Designing a nanobody against a DUF4911 domain-containing protein

The target, a DUF4911 domain-containing protein from Desulfobulbaceae: MTNHALVEWYLCIRPEKISWLRFILEGYDGLALLSTVSAPTGLVRMQTLECRFMETMRLLEALAGDLSPYRREA

The starting nanobody, numbered sequentially along its chain: EVQLQASGGGFVQPGGSLRLSCAASGATSSNYDRGWFRQAPGKEREFVSAIMEGRLNIHYYADSVKGRFTISRDNSKNTVYLQMNSLRAEDTATYYCAWVRWEGPKVVADYWGQGTQVTVSS

Here is the predicted structure of the unmutated complex.
């Protein structure tokens, strides 16, 4: 069986939403760890267990309207 | 039909920099993202970096290039870039731009075009 390896990736979000996203992730029983790489640009690093990667991606997709630096959605 | 054009390879000294470009033409692959793979002579093709389509620019790197390479996308040109800094001899390879998908936590390349040669030598 696979071990509990971590997957690490990066994303860009509105800088003012970094603390909000961290709060949300903490509320999901530590679904993922978030580190700020560059606060002015909104670049953050995510780490999650391999087995929870798709769950985390689905959460991020659901939050994309609140997180995305682009505001083209009606 | 998916068509990818990788460019920007060349010769560079250790510690130097290159920027690779991956222009896509022909629309159709709504389920794919873009990524970079490389293959050194006598070795298997290995993953380098990928960037997802979407509003969050989710991206990631192989451990061997983390901190040295940066992937980015210019949506106005439908082009993905790989900025390669602090190049080392072990980065010498043919670099391929590919259409990639997730298979679990693993990135799999289903299509790629011609590669571009990167040679790092003193």
């Amino acid at each position: 069986m696979t071990n509990h390896a971590l997957v690490e990736w990066y994303l860009c979000i509105r800088p003012e939403k970094i603390s909000w996203l961290r709060f949300i992730l903490e509320g999901y029983d530590g679904l993922a760890l978030l580190s700020t790489v560059s606060a002015p640009t909104g670049l953050v690093r995510m780490q999650t267990l391999e087995c929870r990667f798709m769950e985390t991606m689905r959460l991020l997709e659901a939050l994309a309207g609140d997180l995305s630096p682009y505001r083209r959605e009606a | 039909e998916v068509q990818l054009q990788a460019s920007g390879g060349g010769f560079v000294q250790p510690g130097g920099s290159l920027r690779l470009s991956c222009a896509a033409s022909g629309a159709t692959s709504s389920n794919y993202d873009r990524g970079w793979f490389r293959q050194a002579p006598g070795k298997e093709r290995e993953f380098v970096s990928a960037i997802m389509e979407g509003r969050l620019n989710i991206h990631y790197y192989a451990d061997s290039v983390k901190g040295r390479f940066t992937i980015s996308r210019d949506n106005s040109k439908n082009t993905v870039y790989l900025q390669m800094n602090s190049l080392r001899a072990e980065d010498t390879a043919t670099y391929y731009c590919a259409w990639v998908r997730w298979e679990g936590p693993k990135v799999v390349a289903d299509y790629w075009g011609q590669g571009t040669q990167v040679t790092v030598s003193s």

All structures and binding changes here are computational predictions rather than measurements.

1. Problem: After N57I, in CDR2, how well does this binder bind? Solution: Probably about as well as before. N57 only grazes the target, whereas I57 packs against target C12, P69 and Y70 and makes a backbone hydrogen bond with C12. However, binder L56 gives up its own backbone bond to that residue, binder M52 leaves target M57, and binder R55 stops packing on target S68. Gains and losses may cancel. The starting design remains the baseline.

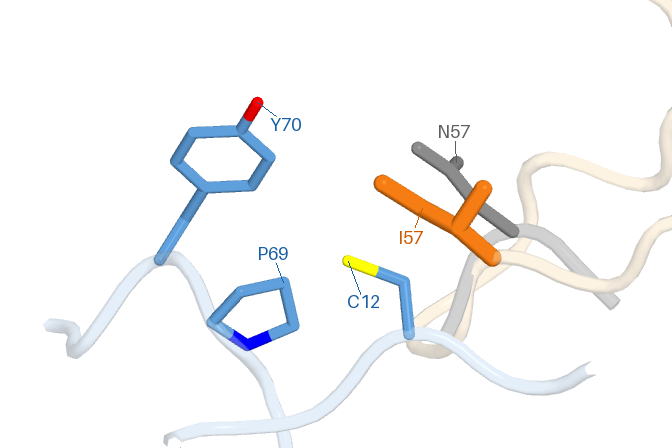
N57I beside target C12, P69 and Y70, with the old side chain in gray, the new one in orange and target residues in blue. Each close-up shows one of several predicted models, with close polar atoms joined by dashes; the discussion ignores those that don't recur across predictions.

2. Problem: Do N57I and H59F together disrupt the binder's association with the target? Solution: No, association is predicted to improve. I57 again bonds to the backbone of target C12 and packs on Y70, with the same losses nearby. F59, also in CDR2, keeps the histidine's backbone bond and packing with target Y10 and reaches target L43 as well. Since N57I alone is neutral, the gain points to H59F, whose nonpolar ring plausibly suits these strand residues better. Both edits enter the baseline.

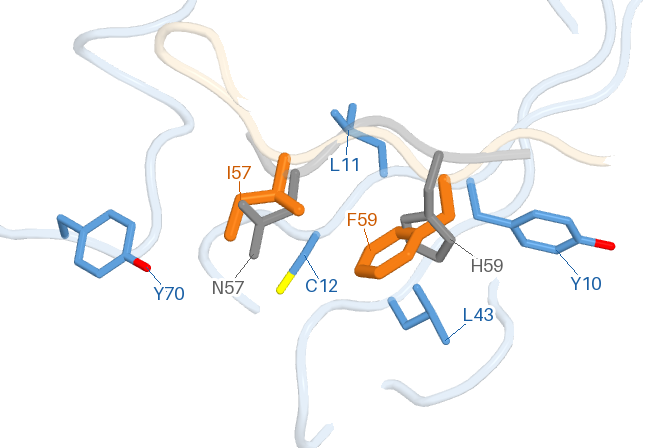
H59F and N57I with target Y10, L11, C12, L43 and Y70.

3. Problem: Is the version with I58F, F59K and P105V a better binder than the baseline? Solution: No, it is predicted to be poorer. F58 adds target L11 and L60 to the isoleucine's contacts with W9 and M57, and V105 in CDR3 adds target V7. K59 retains the backbone bond but no longer packs on target Y10 or L43. Replacing a ring with a charged chain on that greasy surface is a plausible cost, though the edits are not tested separately. The baseline stays.

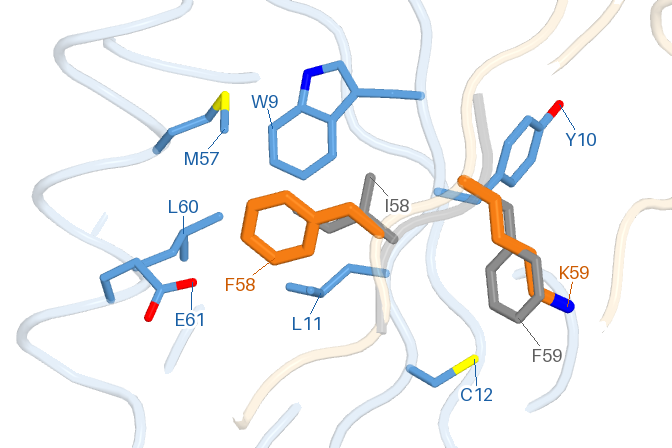
I58F and F59K with target W9, Y10, L11, C12, M57, L60 and E61.

4. Problem: How does the variant with I58V, W102I and P105V stack up against the baseline on binding? Solution: Roughly level, by prediction. The shorter V58 keeps target W9 but loses M57, I102 in CDR3 lacks the tryptophan's contact with target F53, and binder Y60 leaves target V7. Meanwhile V105 picks up V7 alongside target E50 and F53. Either that compensates or the lost contacts matter little. None of these edits is kept.

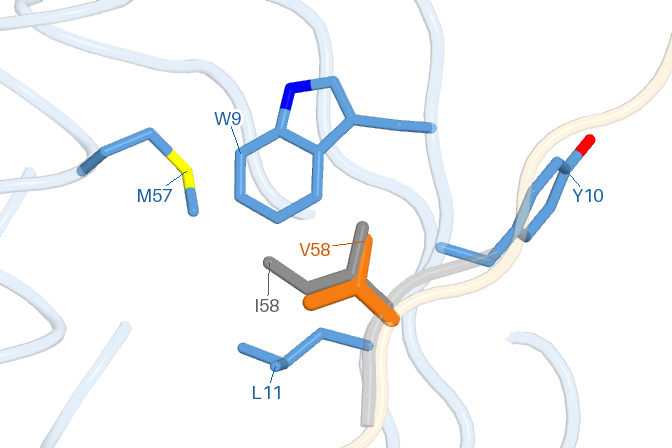
I58V with target W9, Y10, L11 and M57.

5. Problem: Do L56E and F59L make this a weaker binder of the target? Solution: Yes, it is expected to be weaker. In the baseline, L56 in CDR2 nestles among target L11, L60, A64, L67 and S68, while F59 covers target Y10 and L43. The variant has no reliable predicted pose, so its contacts are unknown. A charged glutamate would be costly to bury in the leucine's largely hydrophobic pocket, but losing the ring at 59 may also contribute. The baseline is unchanged.

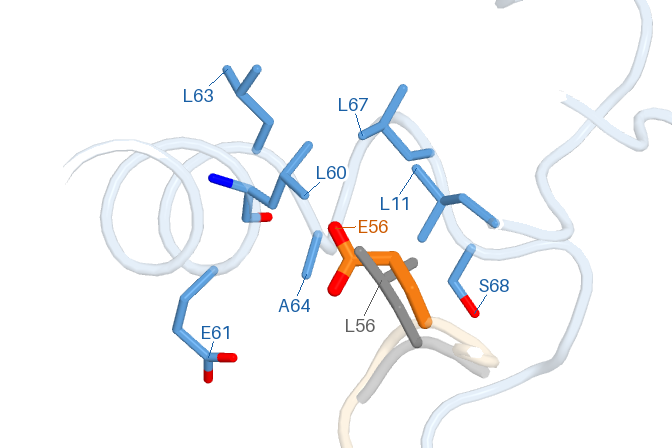
L56E with target L11, L60, E61, L63, A64, L67 and S68.

6. Problem: Is binding to the target diminished in the variant with L56F and F59P? Solution: Yes, predicted binding is greatly diminished. Again the binder cannot be placed with confidence, leaving only chemistry to reason from. Proline has no backbone NH and fits poorly in a strand, so it could upset the pairing of binder position 59 with target Y10. Phenylalanine may also crowd the pocket that holds L56. Both edits are dropped.

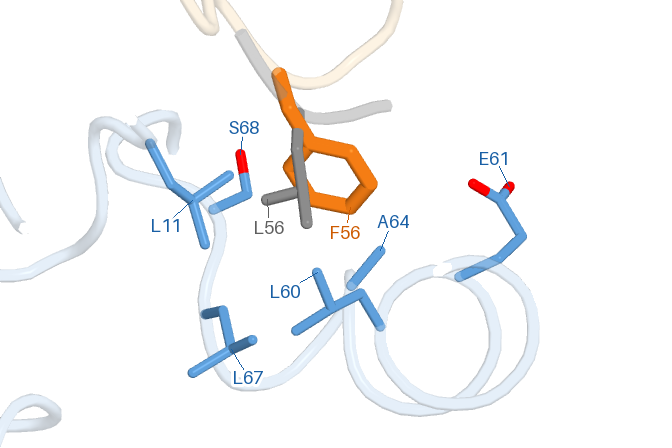
L56F, laid onto the earlier design's pose, with target L11, L60, E61, A64, L67 and S68.

7. Problem: After E53D, in CDR2, how well does the binder bind? Solution: Probably better than before. E53 has no lasting contact with the target, but D53 forms a hydrogen bond with target Y70, and binder I57 gains packing on the adjacent target P69. The charge is unchanged, so the shorter side chain seems to position its carboxylate better against this target loop. E53D joins the baseline.

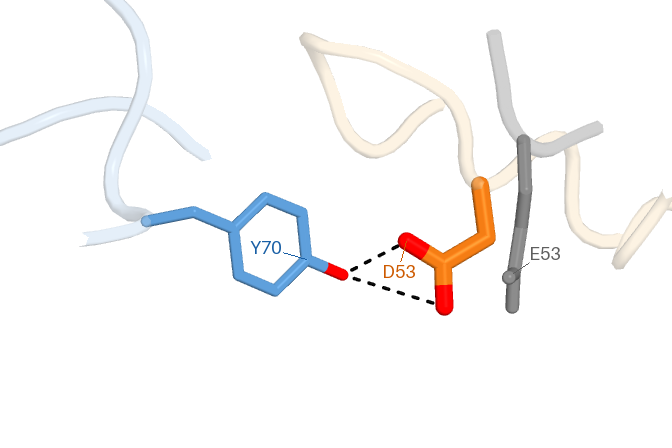
E53D beside target Y70.

8. Problem: Do N31I in CDR1 and E103A in CDR3 disrupt association with the target? Solution: No, predicted association is essentially unaffected. Neither position holds a steady contact with the target before or after the edits. Removing a polar group and a charge there apparently leaves the interface much as it was. The baseline stays.

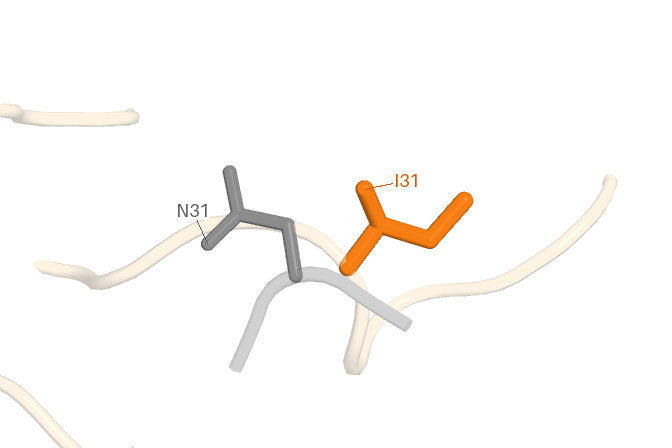
N31I, with no target residue near enough to draw.

9. Problem: Is the F59H version a better binder than the baseline? Solution: No, it is modelled as a poorer one. The restored histidine keeps the backbone bond with target Y10 but loses the phenylalanine's packing on Y10 and L43. A new salt bridge between binder R55 and target E61 does not make up the difference. This single edit supports the idea that the site prefers a nonpolar ring to a smaller, polar one. F59 stays.

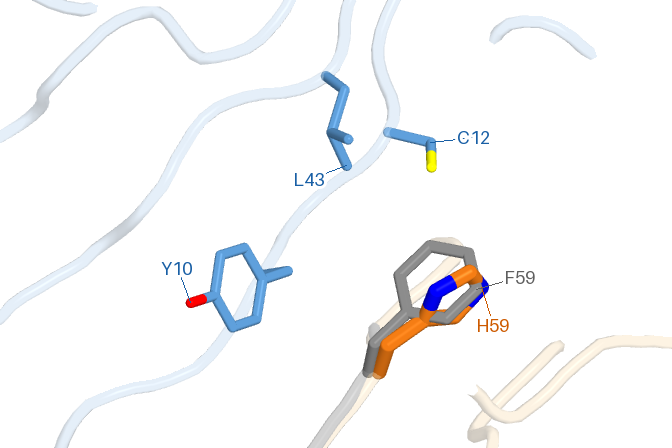
F59H with target Y10, C12 and L43.

10. Problem: How does the variant with D33N, R34I and G104F compare with the baseline on binding? Solution: It is predicted to come out ahead. G104 in CDR3 only brushes target F53 and M54, whereas F104 packs against target V7, E50 and F53. In exchange, binder L56 loses target S68, binder P105 loses target F53, and the salt bridge from binder K66 to target E8 goes. Positions 33 and 34, in CDR1, make no steady target contact either way. The new ring is the visible gain, but this variant cannot assign it the credit. All three edits enter the baseline.

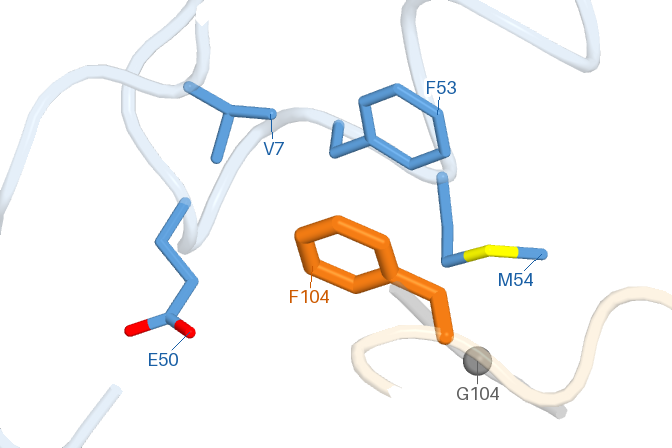
G104F with target V7, E50, F53 and M54.

11. Problem: Does F104M make this a weaker binder of the target? Solution: Yes, weaker in the prediction. M104 still touches target F53 and adds M54, but it lets go of target V7 and E50. Binder K66 regains its salt bridge with target E8, without rescuing the result. A flexible methionine may pay more to settle on this patch than a rigid ring does, while covering it differently. The baseline keeps F104.

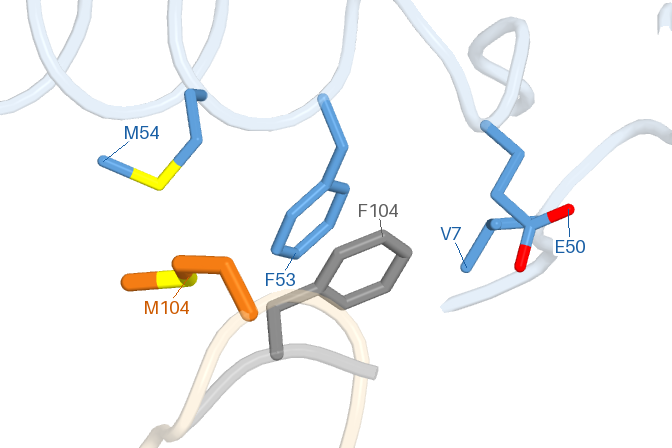
F104M with target V7, E50, F53 and M54.

12. Problem: With D33N, R34I and G104F now in place, is binding diminished by F59H? Solution: Yes, computed binding falls. As in variant 9, histidine preserves the backbone bond with target Y10 and forfeits the packing on Y10 and L43. Binder L56 also slips off target L67, while binder K66 comes to rest against target E8. The preference for phenylalanine holds in both backgrounds, and F59 is retained.

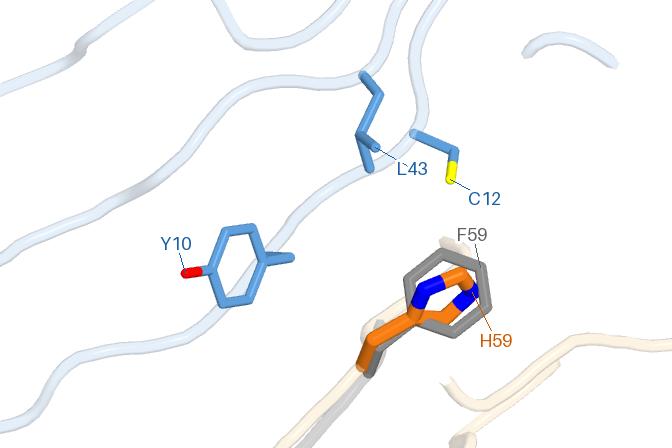
F59H in the updated baseline, with target Y10, C12 and L43.

13. Problem: After L56Y and I57W, how well does the binder bind? Solution: Probably far less well than before. Y56 keeps the leucine's contacts, adds target I13 and S68, and hydrogen-bonds to the backbone of target L60 and A64. W57 retains the backbone bond with target C12 but loses the packing on C12, P69 and Y70. Two bulky neighbors may strain the fit, and the extra contacts at 56 do not save it. Neither edit is kept.

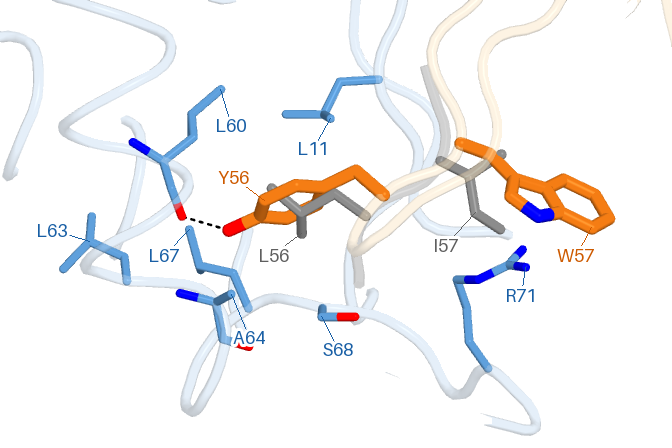
L56Y and I57W with target L11, L60, L63, A64, L67, S68 and R71.

14. Problem: Does D53S disrupt the binder's association with the target? Solution: Yes, the model predicts weaker association. S53 loses the aspartate's hydrogen bond to target Y70, and binder I57 stops packing on target P69, reversing the gains of variant 7. With serine apparently too short and glutamate too long, aspartate seems to offer an acceptor at a suitable distance. D53 stays.

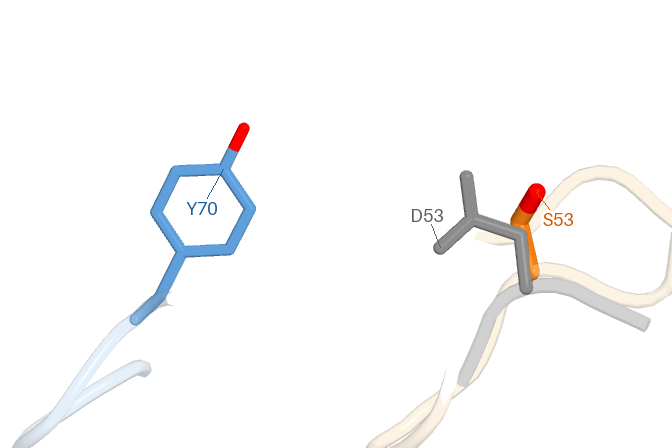
D53S beside target Y70.

15. Problem: Is the I57F version a better binder than the baseline? Solution: No, it is predicted to be much poorer. F57 keeps the backbone bond with target C12 and touches P69, but no longer packs on C12 or Y70. Binder Y60 and K66 gain packing and a salt bridge, respectively, with target E8, to little avail. As the smaller asparagine is tolerated in variant 1, the likely trouble is a large ring fitting badly between the target's strand and loop. I57 is retained.

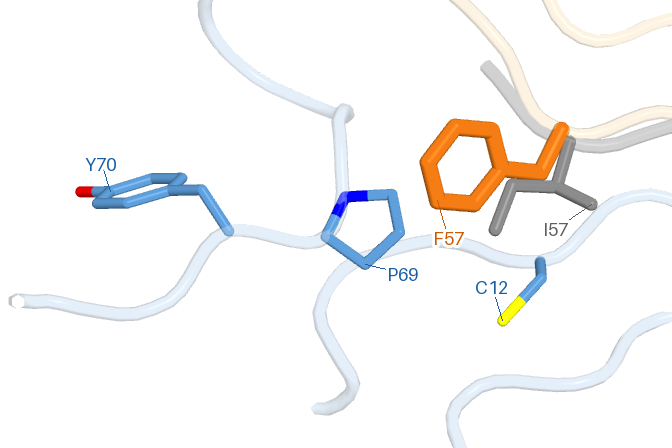
I57F with target C12, P69 and Y70.

16. Problem: How does the F104G variant stack up against the baseline on binding? Solution: The prediction puts it roughly level. Glycine gives up the ring's packing on target V7, E50 and F53. However, binder P105 returns to target F53, and binder Y60 and K66 engage target E8 through packing and a salt bridge. These shifts may compensate. The ring is thus dispensable, which suggests that the CDR1 edits contribute to variant 10's gain, although no contact shows how. The baseline keeps F104.

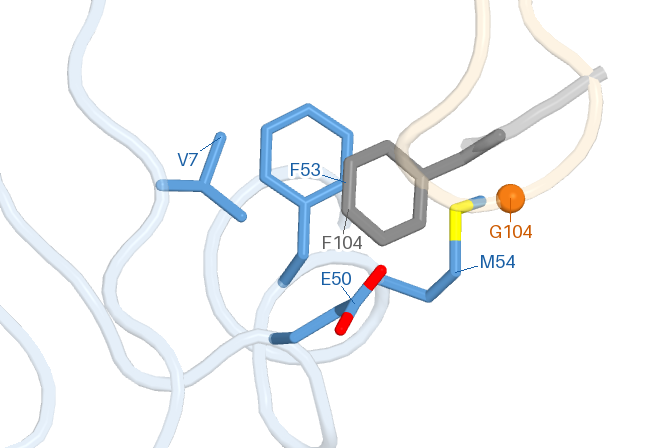
F104G with target V7, E50, F53 and M54.

17. Problem: Does M52F, in CDR2, make this a weaker binder of the target? Solution: No, it is predicted to be stronger. Neither the baseline's M52 nor the new F52 holds a steady target contact, and the only addition is binder K66 packing on target E8. The contacts do not explain the gain, though the ring might help shape CDR2 from within the binder. M52F joins the baseline.

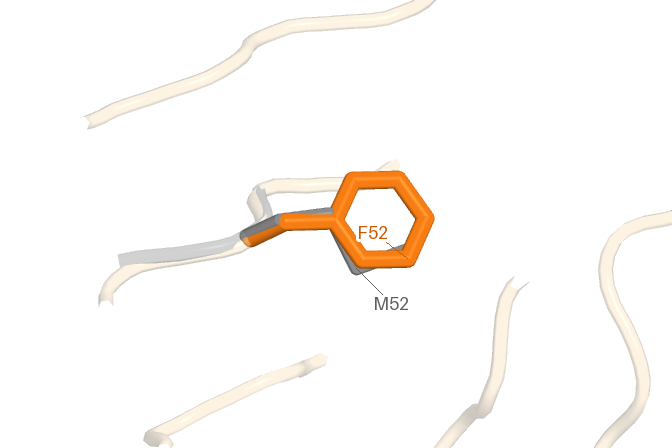
M52F, with no target residue near enough to draw.

18. Problem: Is binding to the target diminished in the variant with L56F and F104N? Solution: Yes, the predicted drop is large. F56 adds target I13 and S68 to the leucine's contacts, but binder I57 loses target P69. N104 keeps only target F53, while binder P105 picks up target E50. Since position 104 can do without its ring, crowding at 56 is a reasonable suspect, though a polar asparagine beside target F53 could carry its own cost. The baseline stands.

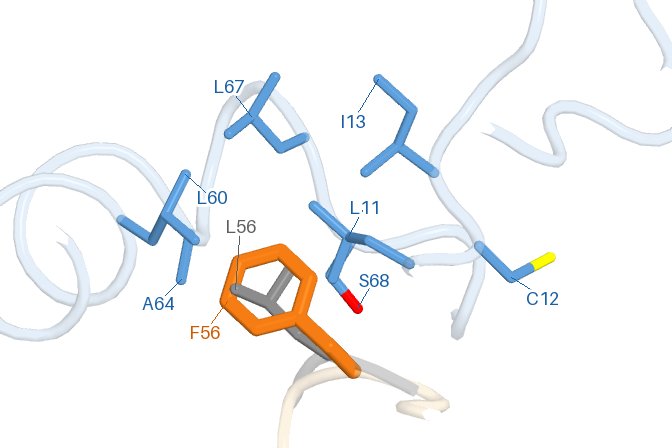
L56F with target L11, C12, I13, L60, A64, L67 and S68.

19. Problem: After R55G, L56S and I57L, how well does the binder bind? Solution: Probably much less well than before. G55 keeps a backbone hydrogen bond to target S68 but loses the arginine's packing on A64. S56 merely skims the pocket that leucine fills, and L57 keeps its backbone bond with target C12 without packing on C12, P69 or Y70. Binder Y60 gains target V7 and binder R73 hydrogen-bonds to target Y70, but the combined loss of CDR2 packing likely outweighs them. These edits are dropped.

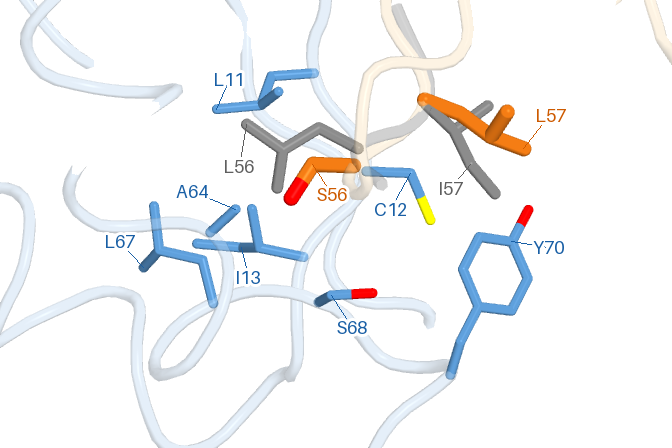
L56S and I57L with target L11, C12, I13, A64, L67, S68 and Y70.

The best design overall is variant 17, carrying D33N, R34I, M52F, E53D, N57I, H59F and G104F. Its interface is modelled with confidence, and it is predicted to bind far better than the starting nanobody.

Its sequence: EVQLQASGGGFVQPGGSLRLSCAASGATSSNYNIGWFRQAPGKEREFVSAIFDGRLIIFYYADSVKGRFTISRDNSKNTVYLQMNSLRAEDTATYYCAWVRWEFPKVVADYWGQGTQVTVSS

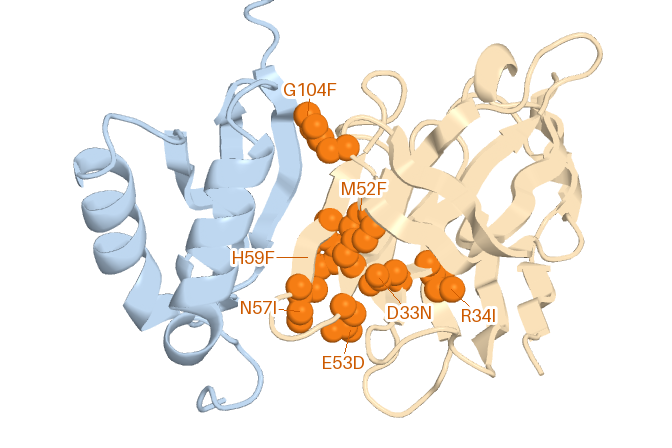
The final complex, with the target in pale blue, the binder in pale orange and the side chains that differ from the start as orange spheres.

The predictions favor a binder whose CDR2 runs along the target's strand, with backbone hydrogen bonds from binder positions 57 and 59 to target C12 and Y10. Those bonds persist in several weaker variants, so side-chain fit matters too. The favored choices are phenylalanine at 59 over target Y10 and L43, compact isoleucine at 57 against target C12, P69 and Y70, and aspartate at 53 to bond with target Y70. Leucine at 56 fills the pocket of target L11, L60, A64 and L67. Every variant replacing it fares worse, though each carries other edits.

Around this core, binder I58 and Y60 pack on target W9, binder Y61 on target Y10, and binder W102 and F104 on target F53. The CDR3 contacts seem more negotiable, with glycine at 104 matching phenylalanine although methionine does not. F52 helps without steady target contact, and N33 and I34 may do so too.

The predictions argue against histidine at 59, a large ring at 57 and serine or glutamate at 53. Less directly, they disfavor lysine, leucine or proline at 59 and aromatic, charged or small polar residues at 56. Extra contacts, including salt bridges at the edge, do not appear to make up for a poorer fit in CDR2.